Scientist: The target is the lysozyme inhibitor LprI-like N-terminal domain-containing protein from Geminocystis.

Target sequence: MKMKESEAIEILNNRLKEVINKINLSLDLEGQNLLKKSQLTWIDYAQAKCELMADKFRGGTHQGLAYGYCFIEEQVNRIKELIAIENDHNNL

Starting nanobody: QVQLVESGGGLVQAEGSLRLSCLVSGDTDFGFQVGWYRQAPGKQREFVARIVLGDITDYADSVRGRFTISKDNSKKTLYLQMGSLQPEDTAVYYCRLLGRREYWGQGTQVTVSS

Predicted starting complex, target first:
């Protein structure tokens, strides 16, 4: 059964929230502020990247689909990046 | 078709509180970023607050500590709890959804009297 894109985005957002919360538990206030800044910068970058990736379908029916797939991939990659950052900090 | 409808504006005395709501109807875009902007007469529209993926919140310096943005995914509603309101907060408040497309609501007027 193929999941709707909106459902996938919601599931991945909940996973992202859980990962961010877990990392925050191991950080002091300054570290938490850096993580927040990193997340805000990441969303602006991901938005712009996916607009660019979808632009080859500008005005067509596939533009929204291309954007959606791009953003799902960015969510997955960001979750992996955050887990890697957490693991790296724990190995010091 | 995505539509945004704001409500909850009105006239309130300084130091008062209001809660704005924004009902999102239709299919929700991916890359969900939602927020509030405001425009006072004769001024440019300015950022107030947003929620981005991971449920991280971001606030304009002018409202930090006084306003709280939140959302209820089950009701598809975005909220702005505004406290310690000042006359300078008087503006039309707009809900914005930024995903595959940019969507704006029609706005709700907030007027803070001294």

All structures and binding outcomes here are predictions from modelled complexes, not measurements.

Numbering sequentially along each chain, the first trial is R50N in the binder's CDR2, where arginine forms a salt bridge with target D44. What happens?

Colleague: Predicted affinity decreases sharply, and no reliable pose emerges. Asparagine is short and neutral, so it probably cannot replace arginine's reach toward that carboxylate. The starting design remains the incumbent.

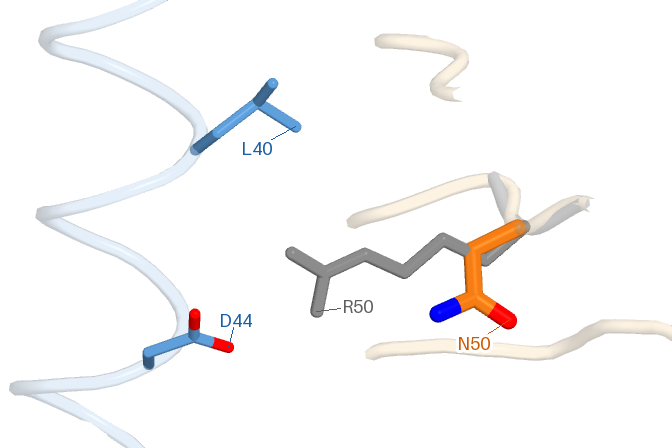
R50N on the earlier pose near target L40 and D44, with the old side chain gray, the new one orange and target residues blue. Here and below, any dashes link polar atoms that lie close in one sampled model; the text goes by what most predictions agree on, which may be fewer bonds.

Scientist: Next come D58F in CDR2 and G99N in CDR3. D58 rests against target L40, and the G99 backbone hydrogen-bonds to target Y67.

Colleague: This variant is predicted to bind far worse, with no dependable placement. The ring may crowd L40, or asparagine may disturb the CDR3 backbone, but the two effects cannot be separated.

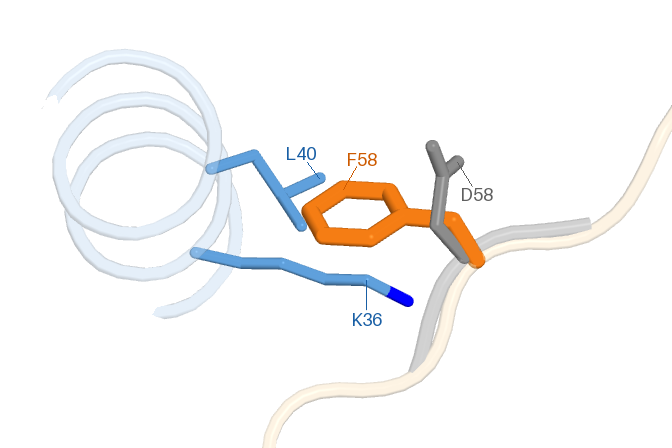
D58F on the earlier pose, with target K36 and L40.

Scientist: What about G31W with V52W? G31 in CDR1 has no steady target contact, while V52 in CDR2 sits against target L40 and I43.

Colleague: The modelled interface deteriorates severely, and its geometry is uncertain. Tryptophan may be too large for the hydrophobic spot valine fills, though G31W could also contribute.

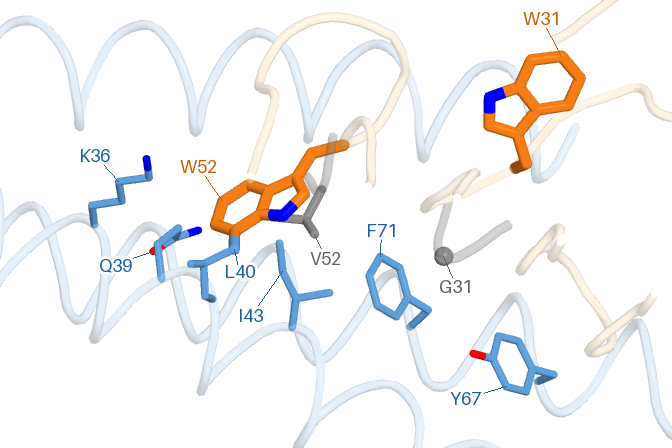
V52W and G31W, with target residues including L40, I43, Y67 and F71.

Scientist: In CDR3, G99M and R100I replace the glycine bonded to target Y67 and the arginine lying against target G64 and Y67. Any effect?

Colleague: Predicted affinity is essentially unchanged, so the incumbent stays. M99 only grazes target Q47 and Y67, I100 keeps contact with Y67, and binder D29 comes near the like-charged target E10. The loop's original contacts seem partly dispensable.

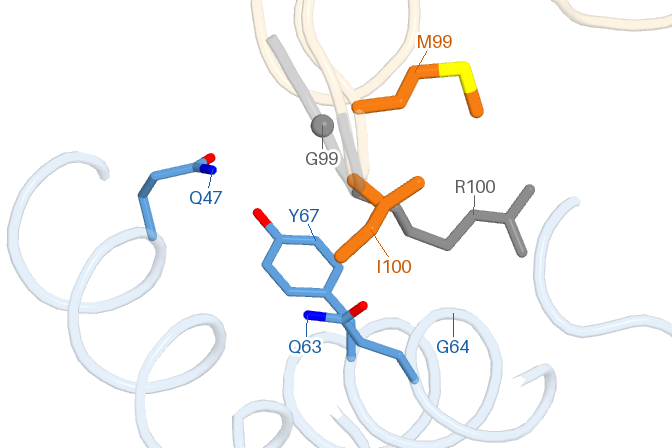
G99M and R100I, with target Q47, Q63, G64 and Y67.

Scientist: Then D55Q and T57W in CDR2? D55 touches target K17 and forms a salt bridge with it, and the T57 backbone hydrogen-bonds to target K36.

Colleague: That is expected to be a weaker binder. W57 keeps the backbone bond, while Q55 touches K17 without the charge pairing. Binder L53 gains a backbone bond to target N13 but loses target F71 and Q75. Either the missing salt bridge or the looser leucine packing could explain the decline.

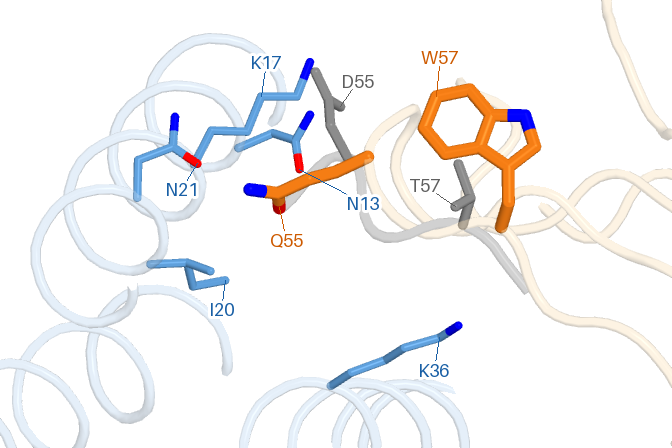
D55Q and T57W, with target residues including N13, K17 and K36.

Scientist: How does G31Y fare alone, at that CDR1 glycine with no steady target contact?

Colleague: Predicted affinity increases, and this becomes the incumbent. Tyrosine makes no steady contact either, while binder L53 loses target Q75 and binder R100 loses target Y67. The contacts do not explain the gain.

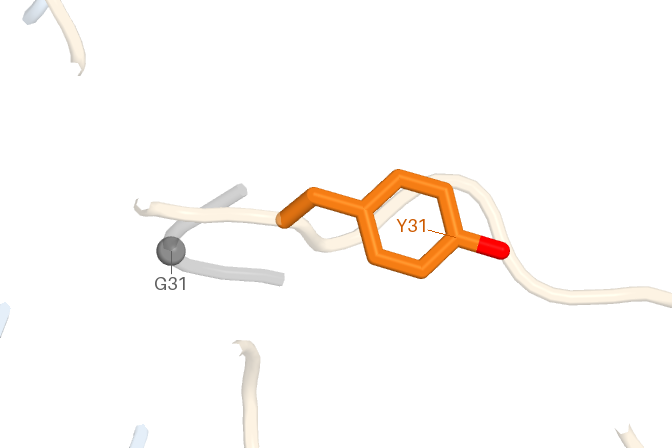
G31Y, with the old binder laid onto the new pose and no target residue close enough to draw.

Scientist: Also in CDR1 are D29S and F32P. D29 just brushes target K2 and S6, whereas F32 contacts target I9, Q47, Y67 and F71.

Colleague: The modelled interface improves, and both changes are carried forward. S29 settles against S6, and P32 keeps only F71. Binder F30 gains target E5, and the G99 backbone bonds to target Q47. Binder Q33 gives up hydrogen bonds to target D44 and Q47 and touches target I43. Proline may reshape the loop, or removing aspartate may ease repulsion from the nearby acidic helix.

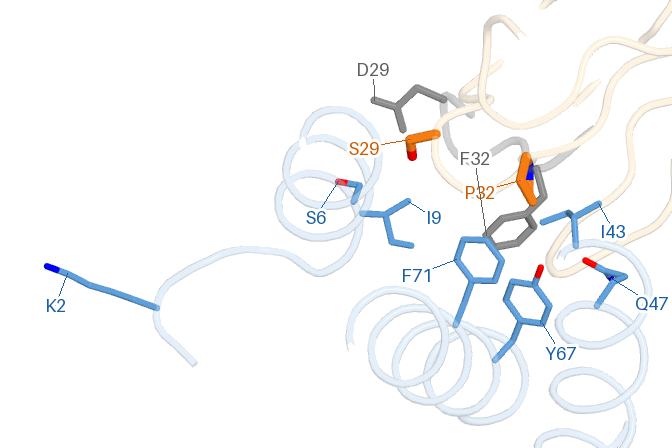
D29S and F32P, with target residues including S6, I9, Q47, Y67 and F71.

Scientist: Now F30R with V52I. F30 in CDR1 lies across target E5, S6, I9 and G68, and V52 touches target L40 and I43.

Colleague: It is predicted to bind about as well, so neither is kept. R30 retains S6 and forms a salt bridge with target E10, while binder R100 forms one with target E5. I52 adds target Q39 to valine's contacts. The new charge pairs may merely offset the lost aromatic packing.

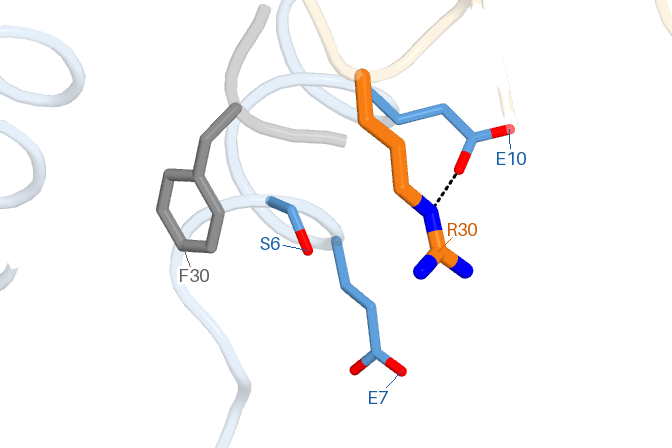
F30R near target S6, E7 and E10, with the old binder laid onto the new pose.

Scientist: And F30I with R50H, replacing that same phenylalanine and the arginine paired with target D44?

Colleague: Predicted affinity holds level, and the incumbent stands. I30 contacts target I9 and E10, while H50 loses the salt bridge and only skims target L40. However, binder Q33 now hydrogen-bonds to D44, and the L53 backbone to target Q39. These may compensate, so the salt bridge is not indispensable in every setting.

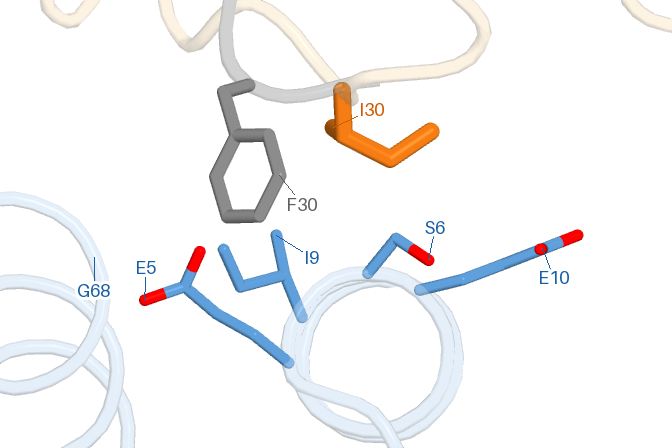
F30I, with target E5, S6, I9, E10 and G68.

Scientist: What do Q33M and D58P do? Q33 in CDR1 touches target I43, and D58 touches target L40.

Colleague: A much weaker binder is expected, with no trustworthy pose. Proline could distort the strand leaving CDR2, and methionine removes a polar group near target D44 and Q47. Either could be responsible.

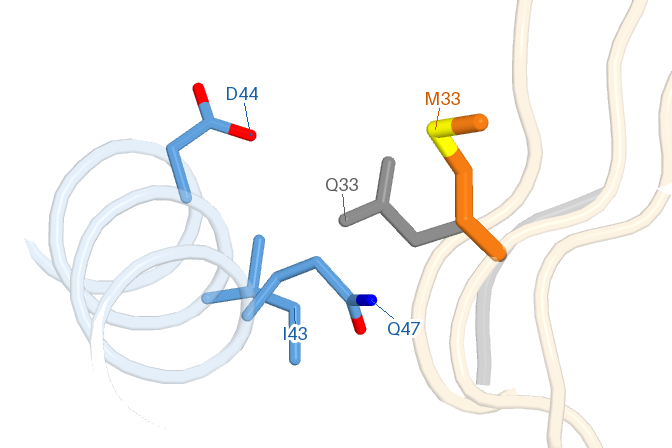
Q33M on the earlier pose, with target I43, D44 and Q47.

Scientist: R50Y alone also replaces the partner of target D44. How does it compare?

Colleague: It is predicted to bind worse. Tyrosine leans on target L40 and forms no salt bridge. Binder Q33 again bonds to D44, so that bond does not guarantee a rescue. Binder F30, I56 and R100 lose target E5, K36 and G64 respectively, suggesting that the ring shifts the fit despite a few new contacts.

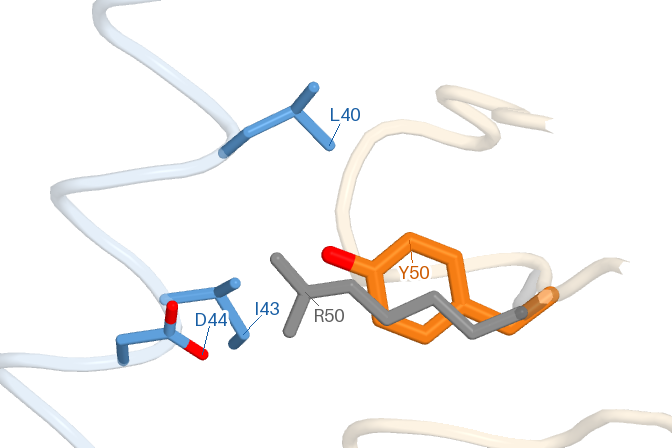
R50Y, with target L40, I43 and D44.

Scientist: Take R50L with D55A, where R50 pairs with target D44 and D55 lies against target K17.

Colleague: Predicted affinity decreases steeply, and the binder finds no convincing position. Both changes remove a charge facing an opposite one, plausibly leaving those target residues poorly partnered, though each one's share is unknown.

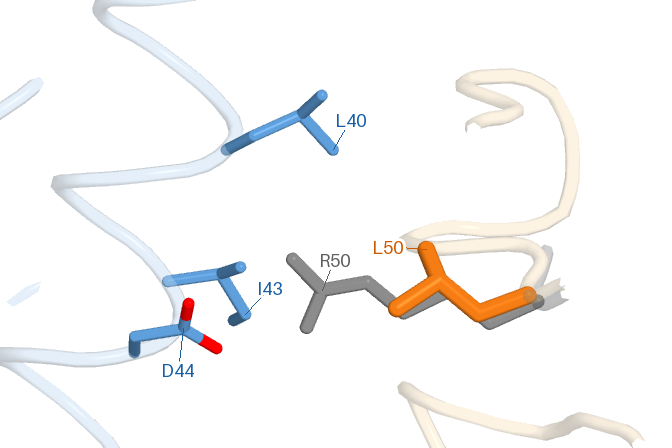
R50L on the earlier pose, with target L40, I43 and D44.

Scientist: How about F30L and I56L? F30 covers target E5, S6, I9 and G68, and I56 in CDR2 meets target K36, Q39 and L40.

Colleague: The modelled interface is about as good as the incumbent's, which stays. L30 keeps only E5, and L56 keeps K36 and L40. Position 30 appears permissive, and leucine probably preserves enough hydrophobic contact at 56.

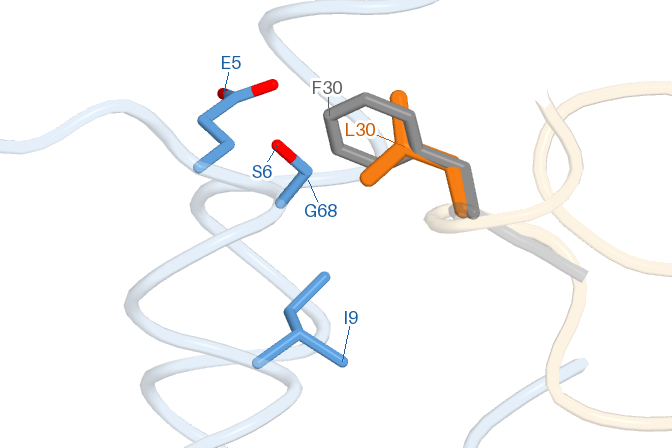
F30L, with target E5, S6, I9 and G68.

Scientist: D58M and R100M replace the aspartate beside target L40 and the arginine against target G64 and Y67. The result?

Colleague: The modelled interface deteriorates. The methionines keep those contacts and M100 adds target Q63, although binder F30 loses target E5. Since the earlier variant with isoleucine at 100 holds level, I tentatively suspect the lost acid at 58, which lies near target K36.

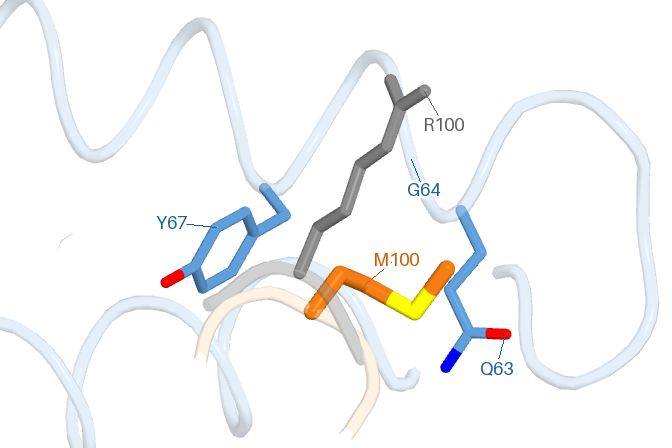
R100M, with target Q63, G64 and Y67.

Scientist: Y31G restores glycine where tyrosine has no steady contact, and D58E lengthens the acid touching target L40. What follows?

Colleague: This is expected to be a stronger binder and becomes the incumbent. G31 has no steady contact, and E58 still touches L40. The binder's L53 backbone gains a bond to target Q39, while F30 loses target E5 and Q33 loses target I43. Glutamate may fit better while preserving the charge, but the reversion prevents crediting it alone. Tyrosine at 31 is evidently not required here.

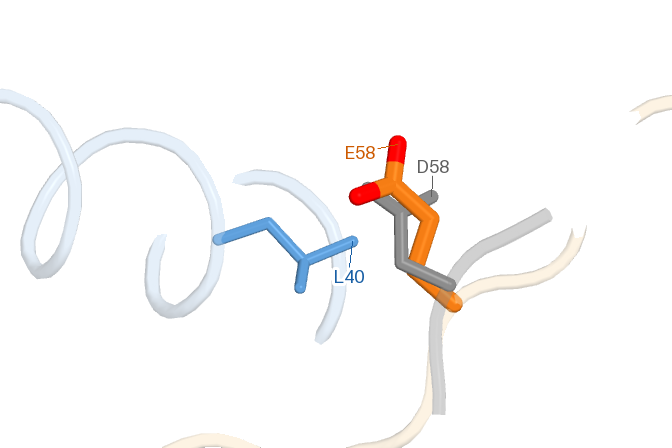
D58E beside target L40.

Scientist: Next are V52M and G99K. V52 sits against target L40 and I43, and the G99 backbone bonds to target Q47.

Colleague: The pair is predicted to bind much worse, without a reliable pose. Methionine may be too long for valine's niche, or lysine may disrupt CDR3. Glycine itself seems not to be essential, given the earlier methionine at 99.

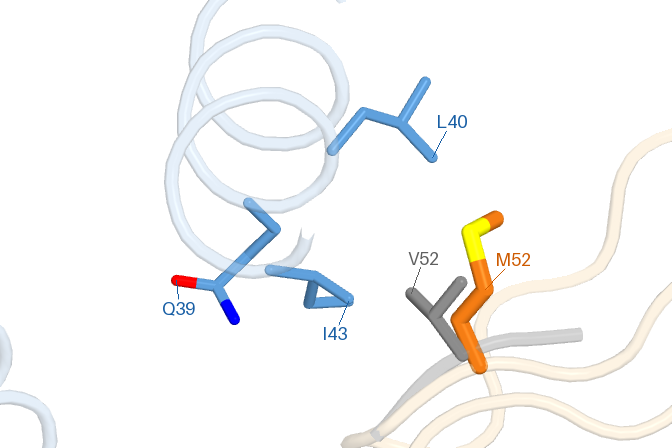
V52M, with target Q39, L40 and I43.

Scientist: And V52F with E58Y? Both old residues touch target L40, and V52 also touches target I43.

Colleague: Predicted affinity decreases greatly, and the placement is unresolved. Two rings may overcrowd the helix surface around L40, although neither is assessed alone.

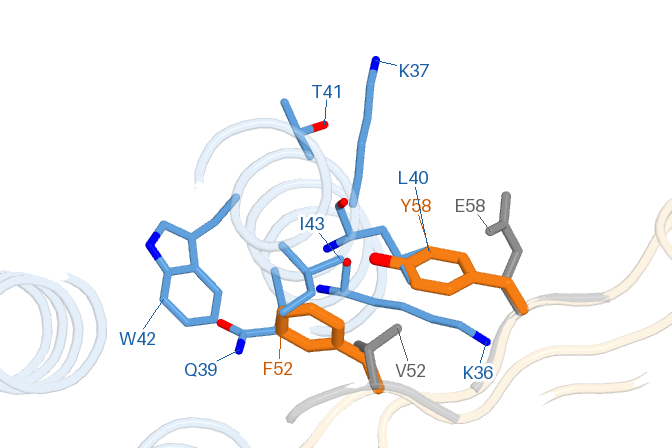
V52F and E58Y on the earlier pose, with target residues including K36, Q39, L40 and I43.

Scientist: Which design is best overall?

Colleague: The one carrying D29S, F32P and D58E, with glycine back at 31. It is predicted to bind far better than the start, and its modelled interface is confident.

Final sequence: QVQLVESGGGLVQAEGSLRLSCLVSGDTSFGPQVGWYRQAPGKQREFVARIVLGDITEYADSVRGRFTISKDNSKKTLYLQMGSLQPEDTAVYYCRLLGRREYWGQGTQVTVSS

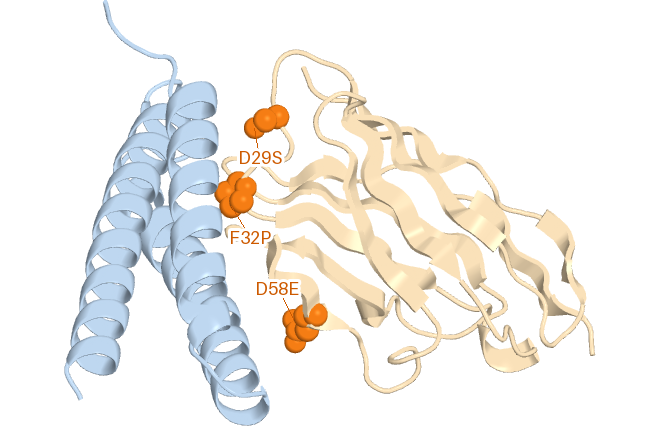
The final complex, with the target pale blue, the binder pale orange and side chains that differ from the start as orange spheres.

Scientist: So what does this target want from a binder?

Colleague: The predictions favor a CDR2 that fits closely against the target's helices. Binder L53 contacts target N13, W42, I43, F71 and Q75, V52 covers L40 and I43, and I56 meets I20, K36, Q39 and L40. These positions suit aliphatic side chains, compact and branched at 52. The backbones of binder L53, G54 and T57 bond to target Q39, N13 and K36.

Around that core, the models favor complementary charges: binder R50 with target D44, D55 with K17, and, less critically, R100 with E5. In CDR3, L98 and G99 engage target Q47. An acid is preferred at 58, and serine at 29 with proline at 32 is favored as a pair, while position 30 accepts varied side chains.

The clearest things to avoid are asparagine and tyrosine at 50, each unfavorable alone. On evidence from paired changes, the predictions also disfavor aromatics or methionine at 52, neutral residues at 55 or 58, and asparagine or lysine at 99.